Researcher: The target is a DNA-binding LytR/AlgR family response regulator from Bacteroidota, possibly just one domain of it: MPEQELRQENQTAVTISDSMDLSFLYFRYDRKMVKVMLNDIQYIESLKDYVRINTTKGPVITKYAITSLEAVLPSLSFIRVHRSYLVSLDKIDSYTQDEISIANIIMPIGKMYRMQVLGILTQSNS

The starting design is a 63-residue minibinder: QNIELQRKISRKPEELLQQVKSGKITAEEAMKQFRKFLRENGAPEEPFAQQLQDRLDFEEEQQ

Folding the sequences together gives this model.
């Protein structure tokens, strides 16, 4: 479609590459390097020396520190809600003062994380 | 971290990996260049360096 190329910079109705989902990371899983698009990540659970990265395309279980993932993931899109959980803000279905629900999974908000987490969640709703 | 910086940091390893695969630079030089890139952009070095290092190690294991 030639109009798409001519109007690429000035039109929001036509997306060129879905630029919000161009970010990705690679992880060792099942003897492969697995590409994980950031937009597919729902939440990440710490399992001591491993993390389970729960994605819309299935879990990726890899040797990785959750603090390292927290540092490489964009802080405007991902938030640490518990010592064991890092969640995608875009994937939160519901929350309370104590819990977050994503894809029918309920996870706690840690006491040390509550003020920051609720501050961010209530700001995005204003 | 802003979205533009995140995209740069995601794409830089791909550039360096291609240079290593083509023989233009070594894996060690790729890591050196990536750490310099991270410092210049104010990104934490070790968490992001792990991403490139893991991929370089995996490629070497496939040799």

How does it sit?

Modeller: The structures, and every verdict on binding, are computed rather than measured. In the binder's first helix, Q6 hydrogen-bonds to the backbone of target V72, while R7 and E14 rest against target S19 and F24. In its third helix, P47 and F48 meet target A71 and V72, and Q50 lies against target Y64. Binder Q51, R55 and F58 run along the target's strands, and E61 forms a salt bridge with target R28.

Researcher: Would R7A with F58W strengthen the predicted grip?

Modeller: Yes, binding is predicted to strengthen, and this variant becomes the baseline. A7 gives up arginine's contact with target S19 and makes a backbone hydrogen bond to target S23. W58 keeps target K32 and M33 and trades R28 for R31, while binder R55 now reaches M33 too. A broad indole plausibly suits those long side chains, though either substitution could explain the gain.

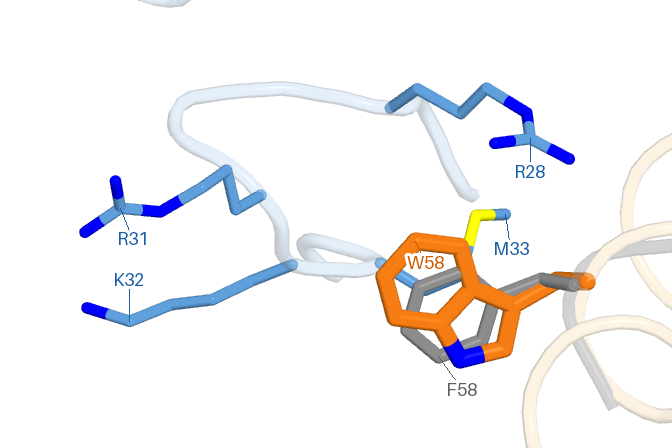
F58W beside target R28, R31, K32 and M33, with the old side chain gray, the new one orange and target residues blue. Here and below, any dashes link polar atoms that lie close in one sampled model; only those that persist from model to model count as bonds in the text.

Researcher: What are I3Q and F48Y likely to do to binding?

Modeller: Likely diminish it greatly. Binder I3, in the first helix, has a backbone hydrogen bond and side-chain contact with target S19, whereas Q3 only grazes target S23. Y48 stays against target V72 and hydrogen-bonds to its backbone, but binder R55 loses target M33. An added hydrogen bond evidently need not help.

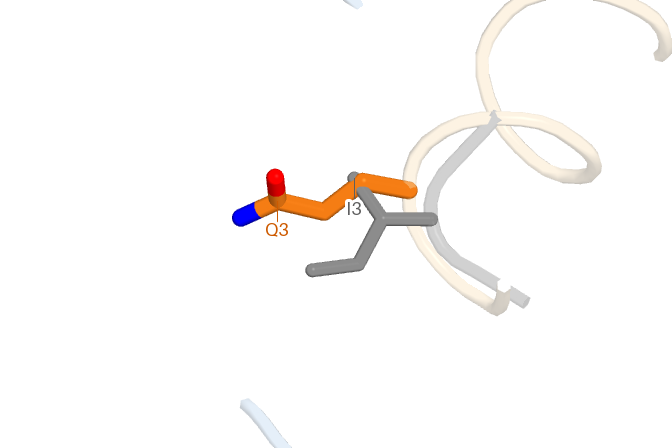
I3Q, with the old binder laid onto the new pose and no target residue near enough to draw.

Researcher: Could I3R with R55F cost the binder some grip?

Modeller: Yes, the predicted grip loosens sharply. R3 loses the hold on target S19 and merely brushes target L22, S23 and N39. F55 meets target Y26 and M33 as the arginine does, and binder R11 and E14 gain contacts with target F24 and Y26, respectively. The contacts don't readily explain so large a drop.

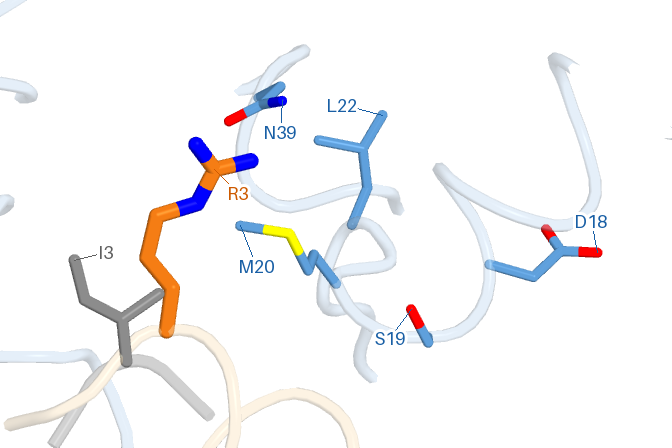
I3R near target D18, S19, M20, L22 and N39.

Researcher: Is the binder expected to bind better with E14Q and F48A?

Modeller: No, it is predicted to bind far worse, and no reliable pose emerges. In the baseline, E14 lies against target F24 and F48 against target V72. Alanine removes the ring covering that valine, a plausible cause, but I can't separate it from the loss of charge at 14.

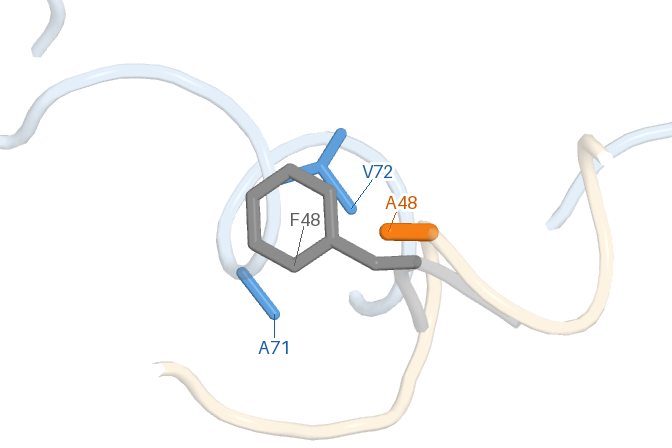
F48A by target A71 and V72, with the variant laid onto the earlier design's pose.

Researcher: Is predicted binding gained or reduced with I3K and R55L?

Modeller: Neither; it's about unchanged, so the baseline stays. K3 only skims target T15 and S19, while L55 keeps target Y26 and M33. Binder E14 gains a hydrogen bond to target Y26 and a salt bridge with target K35, which may offset any loss. So neither I3 nor R55 looks indispensable.

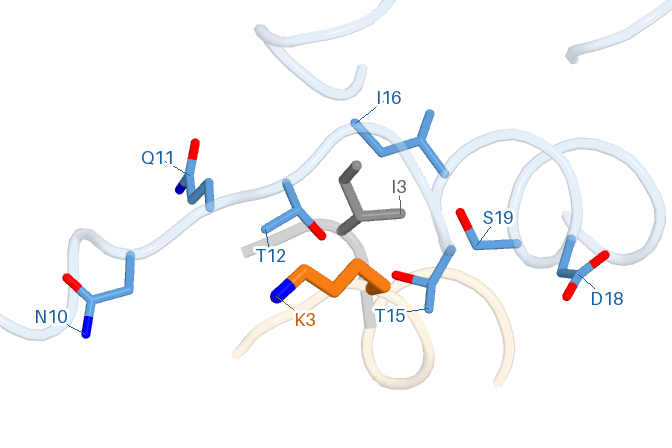
I3K near target T15, I16, D18 and S19.

Researcher: True or false: the Q1K, F48Y variant would outperform the baseline.

Modeller: False, it is predicted to underperform by a wide margin. Q1, at the binder's tip, has only a faint touch on target P74, S75 and L76, and K1 makes no lasting contact. Y48 again hydrogen-bonds to the backbone of target V72. With so little lost at the tip, I suspect the tyrosine, whose hydroxyl may be costly to bury there.

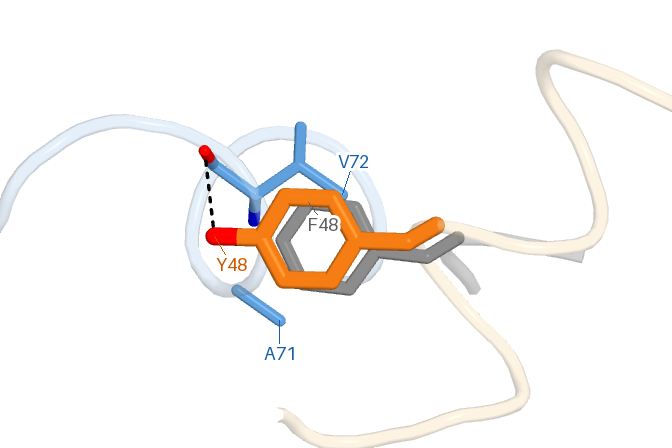
F48Y beside target A71 and V72.

Researcher: Would A7S with E14Q tighten the modelled hold?

Modeller: No, the modelled hold weakens. S7 loses alanine's backbone hydrogen bond to target S23, Q14 no longer settles against target F24, and binder R55 slips off target M33. Serine favors a helix less than alanine does, which might unsettle this stretch, but the glutamine could matter as much.

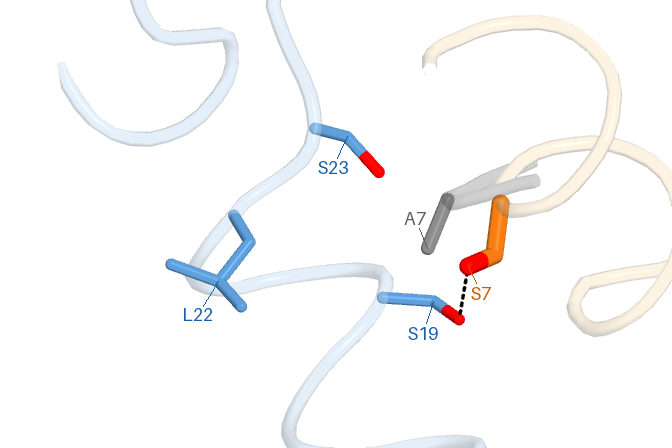
A7S near target S19, L22 and S23.

Researcher: What's the likely effect of R55F with E61A?

Modeller: Binding likely falls a long way, and the variant has no dependable pose. Alanine cannot make E61's salt bridge with target R28, and a rigid ring replaces the flexible arginine lying across target Y26 and M33. Both R55F variants fare badly, so the ring may fit poorly, though it never appears alone.

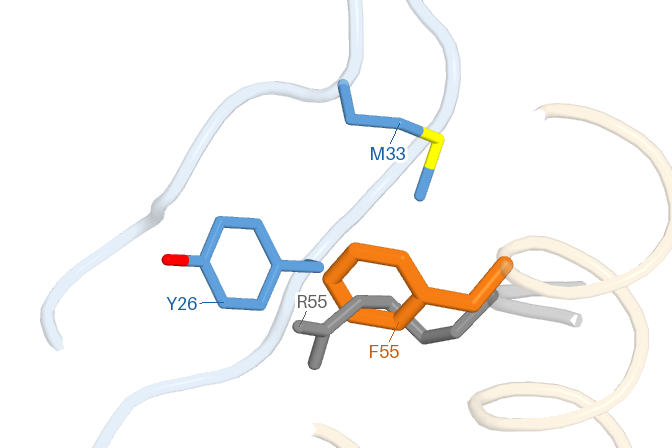
R55F beside target Y26 and M33.

Researcher: Could Q50V with E61D cost some grip?

Modeller: Yes, the computed grip loosens greatly. V50 loses glutamine's contact with target Y64, and the shorter D61 hardly reaches target R28. Binder D54 takes over that salt bridge, but binder Q51 loses its hydrogen bond to the backbone of target Y26. I infer that shortening these side chains shifts the third helix unfavorably.

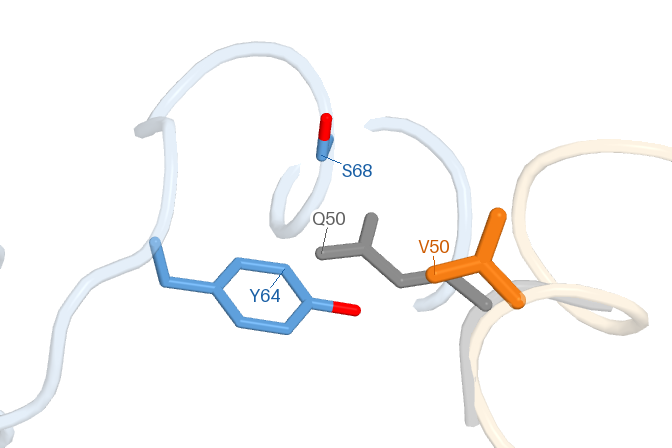
Q50V near target Y64 and S68.

Researcher: Does the binder do better with A7M and F48Y?

Modeller: No, far worse in the prediction. M7 leans on target L22 in place of alanine's backbone bond to target S23. Y48 bonds to the backbone of target V72, while binder Q6 loses its own bond there, so the two may compete. F48Y now accompanies a large drop with three different partners, which points to the tyrosine without isolating it.

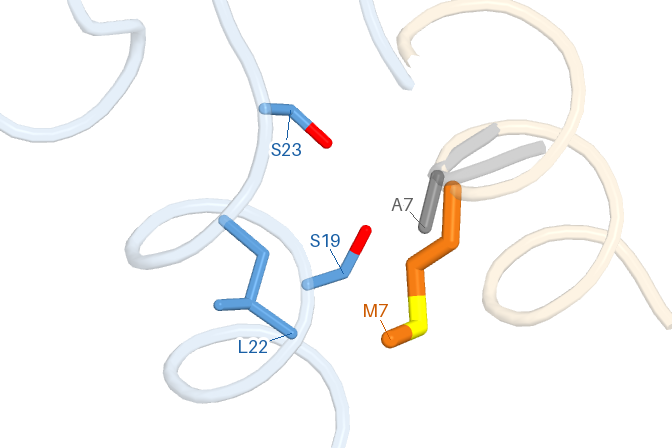
A7M near target S19, L22 and S23, with the old binder laid onto the new pose.

Researcher: With Q6H and P44V, is binding gained or reduced?

Modeller: Neither; predicted binding stays about level, and the baseline stands. H6 keeps glutamine's contacts with target L38 and P74 and its bond to the V72 backbone, adding target S23 and L25. Binder I3 gains target M20 and P74. In a binder loop, V44 only grazes target A71, as proline does. The wider contact brings no evident benefit.

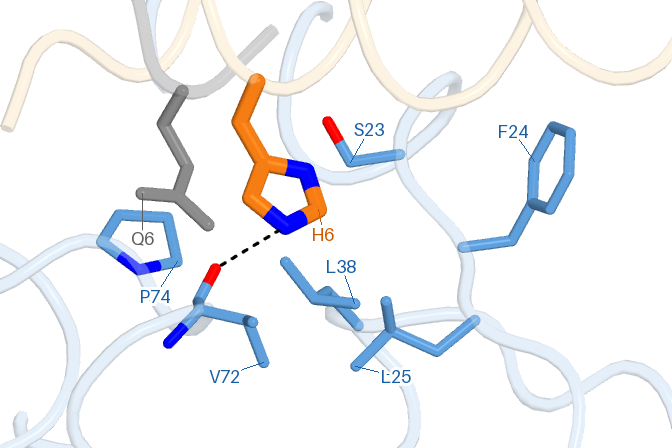
Q6H among target S23, L25, L38, V72 and P74.

Researcher: True or false: Q1P with Q6M would outperform the baseline.

Modeller: True, it is predicted to outperform it, and both substitutions carry forward. P1 settles against target V72, where glutamine only brushes the nearby loop. M6 gives up the hydrogen bond to the V72 backbone, keeps target L38 and P74 and adds L25, while binder I3 gains target P74. A flexible nonpolar side chain plausibly suits this greasy patch, though the proline may share the credit.

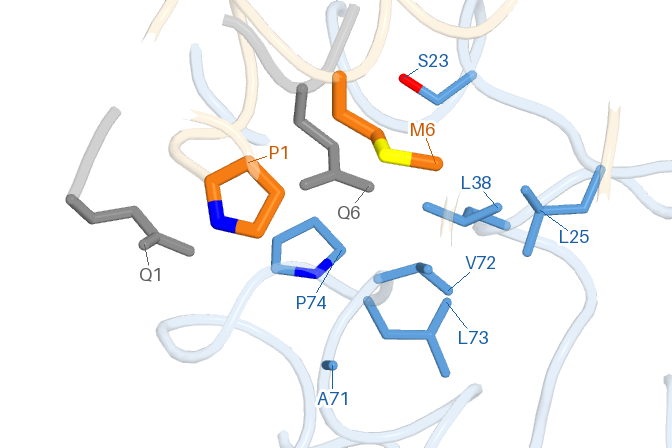
Q6M and Q1P by target L25, L38, V72 and P74.

Researcher: Would S10D with D54E strengthen the grip?

Modeller: No, the expected grip is much weaker. Binder S10 nestles against target S23 and F24 and hydrogen-bonds to the F24 backbone; D10 bonds to S23 instead. Binder M6 loses target L25 and L38, and A7 loses its bond to target S23. Position 54, in the third helix, stays marginal near target R28 and Y64. A charged group at 10 may be pushing the first helix out of place.

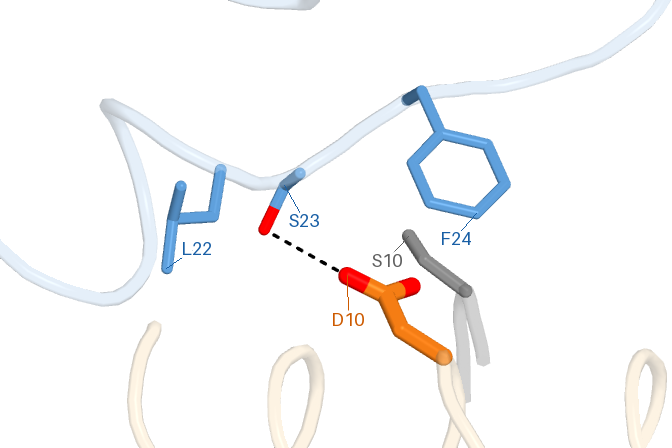
S10D beside target L22, S23 and F24.

Researcher: What are P47D and Q50K likely to do?

Modeller: Likely enhance binding, and this variant becomes the baseline. D47 keeps proline's contacts with target S68 and A71 and adds a hydrogen bond to S68. K50 lies against target Y64, as glutamine does. The carboxylate suits a serine hydroxyl, and lysine's long chain can rest along an aromatic ring, but their contributions can't be separated.

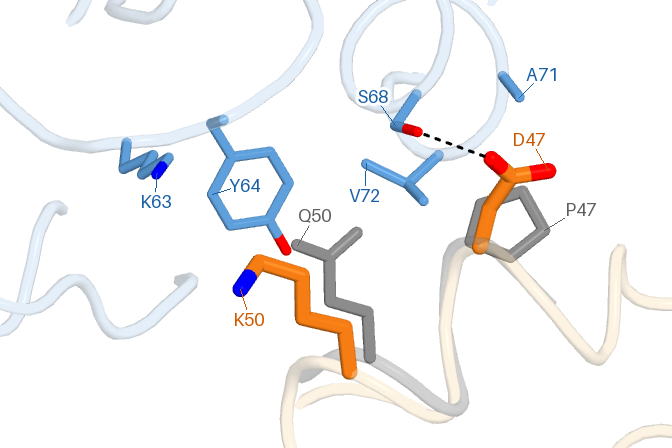
P47D and Q50K by target K63, Y64, S68 and A71.

Researcher: Could M6Q with E61D cost the binder some of its hold?

Modeller: Yes, the modelled hold loosens. Q6 regains the bond to the backbone of target V72 but loses target L25, and binder S10 loses contact with target S23. D61 keeps the salt bridge to target R28. That fits nonpolar contact being worth more at 6 than the hydrogen bond, although the shorter acid may also contribute.

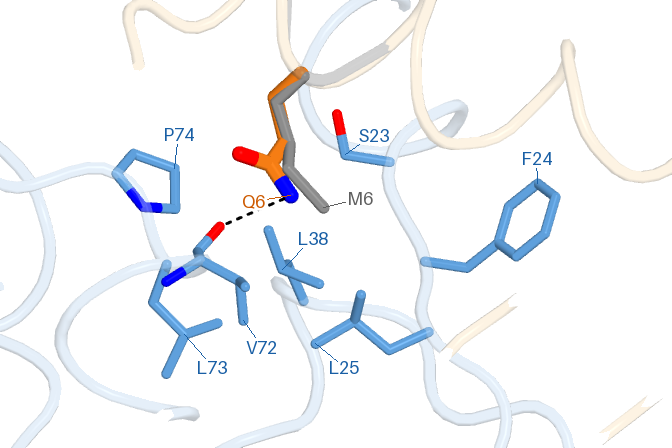
M6Q among target S23, L25, L38, V72 and P74.

Researcher: Does the binder bind better with F48W and E61D?

Modeller: No, worse by prediction. W48 keeps phenylalanine's contact with target V72 and adds target L25, and D61 still pairs with target R28. The contacts don't explain the decline. The indole may be too bulky, or aspartate may make a poorer bridge.

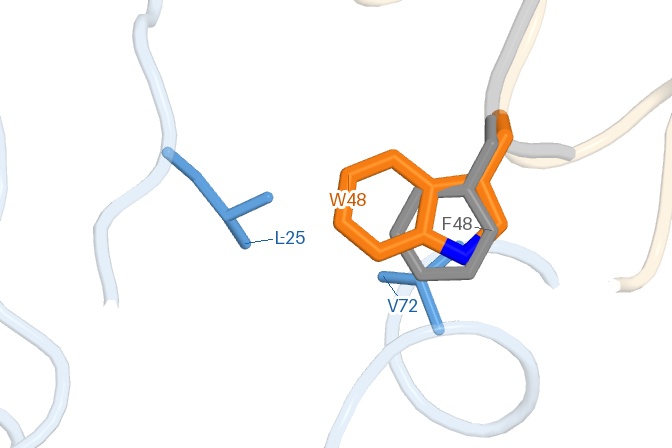
F48W beside target L25 and V72.

Researcher: Is binding gained or reduced with A7I and R55Q?

Modeller: The prediction is that it's reduced. I7 touches target S19 and L22 but loses the backbone bond to target S23, and binder S10 also leaves S23. Q55 keeps target Y26 and loses M33. Binder R11 and E14 gain contacts with target F24 and Y26, apparently without compensating. Bulk at 7 may hold the helix away from the target's loop.

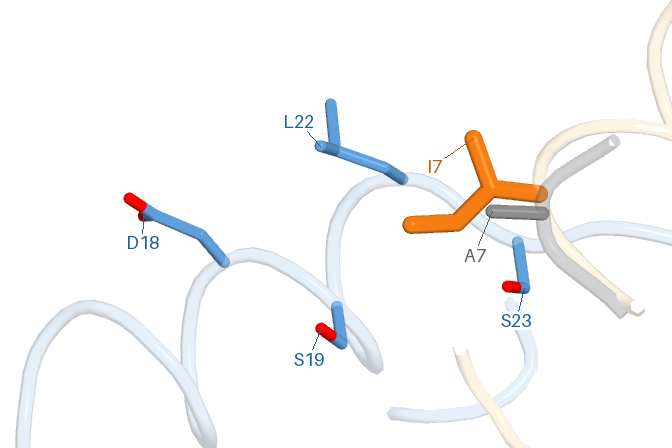
A7I near target D18, S19, L22 and S23.

Researcher: Which design is best overall?

Modeller: The one carrying Q1P, Q6M, R7A, P47D, Q50K and F58W, which has a confidently modelled interface and is predicted to bind far better than the start: PNIELMAKISRKPEELLQQVKSGKITAEEAMKQFRKFLRENGAPEEDFAKQLQDRLDWEEEQQ

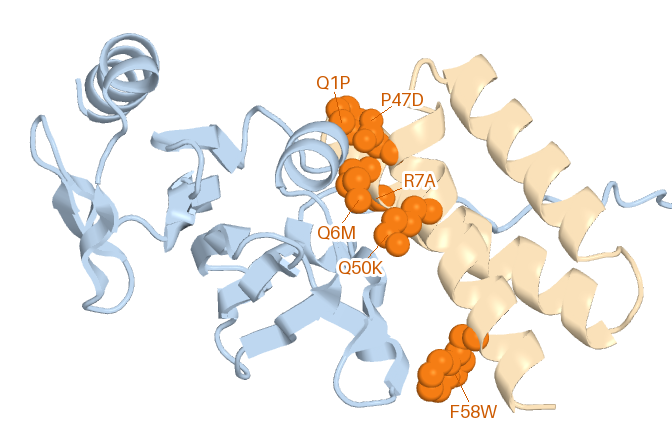
The whole final complex, with the target pale blue, the binder pale orange and side chains that differ from the start as orange spheres.

Researcher: So what does this target want from a binder?

Modeller: With the caution that substitutions come in pairs, the predictions favor nonpolar cover for target L25, L38, V72 and P74, supplied by binder P1, I3, M6 and F48. They favor small residues, A7 and S10, where the first helix approaches target S23 and F24, with E14 alongside F24.

On the third helix, they favor aspartate at 47 for target S68, a long side chain at 50 for target Y64, and Q51 hydrogen-bonding to that tyrosine and the backbone of target Y26. Arginine, or perhaps leucine, at 55 spans target Y26 and M33, tryptophan at 58 covers target R31, K32 and M33, and glutamate at 61 pairs with target R28.

They argue against replacing F48, especially with tyrosine or alanine, and against anything larger than alanine at 7, aspartate at 10, phenylalanine at 55, or shorter side chains at 50 and 61. An extra contact or hydrogen bond alone is a poor guide to predicted binding.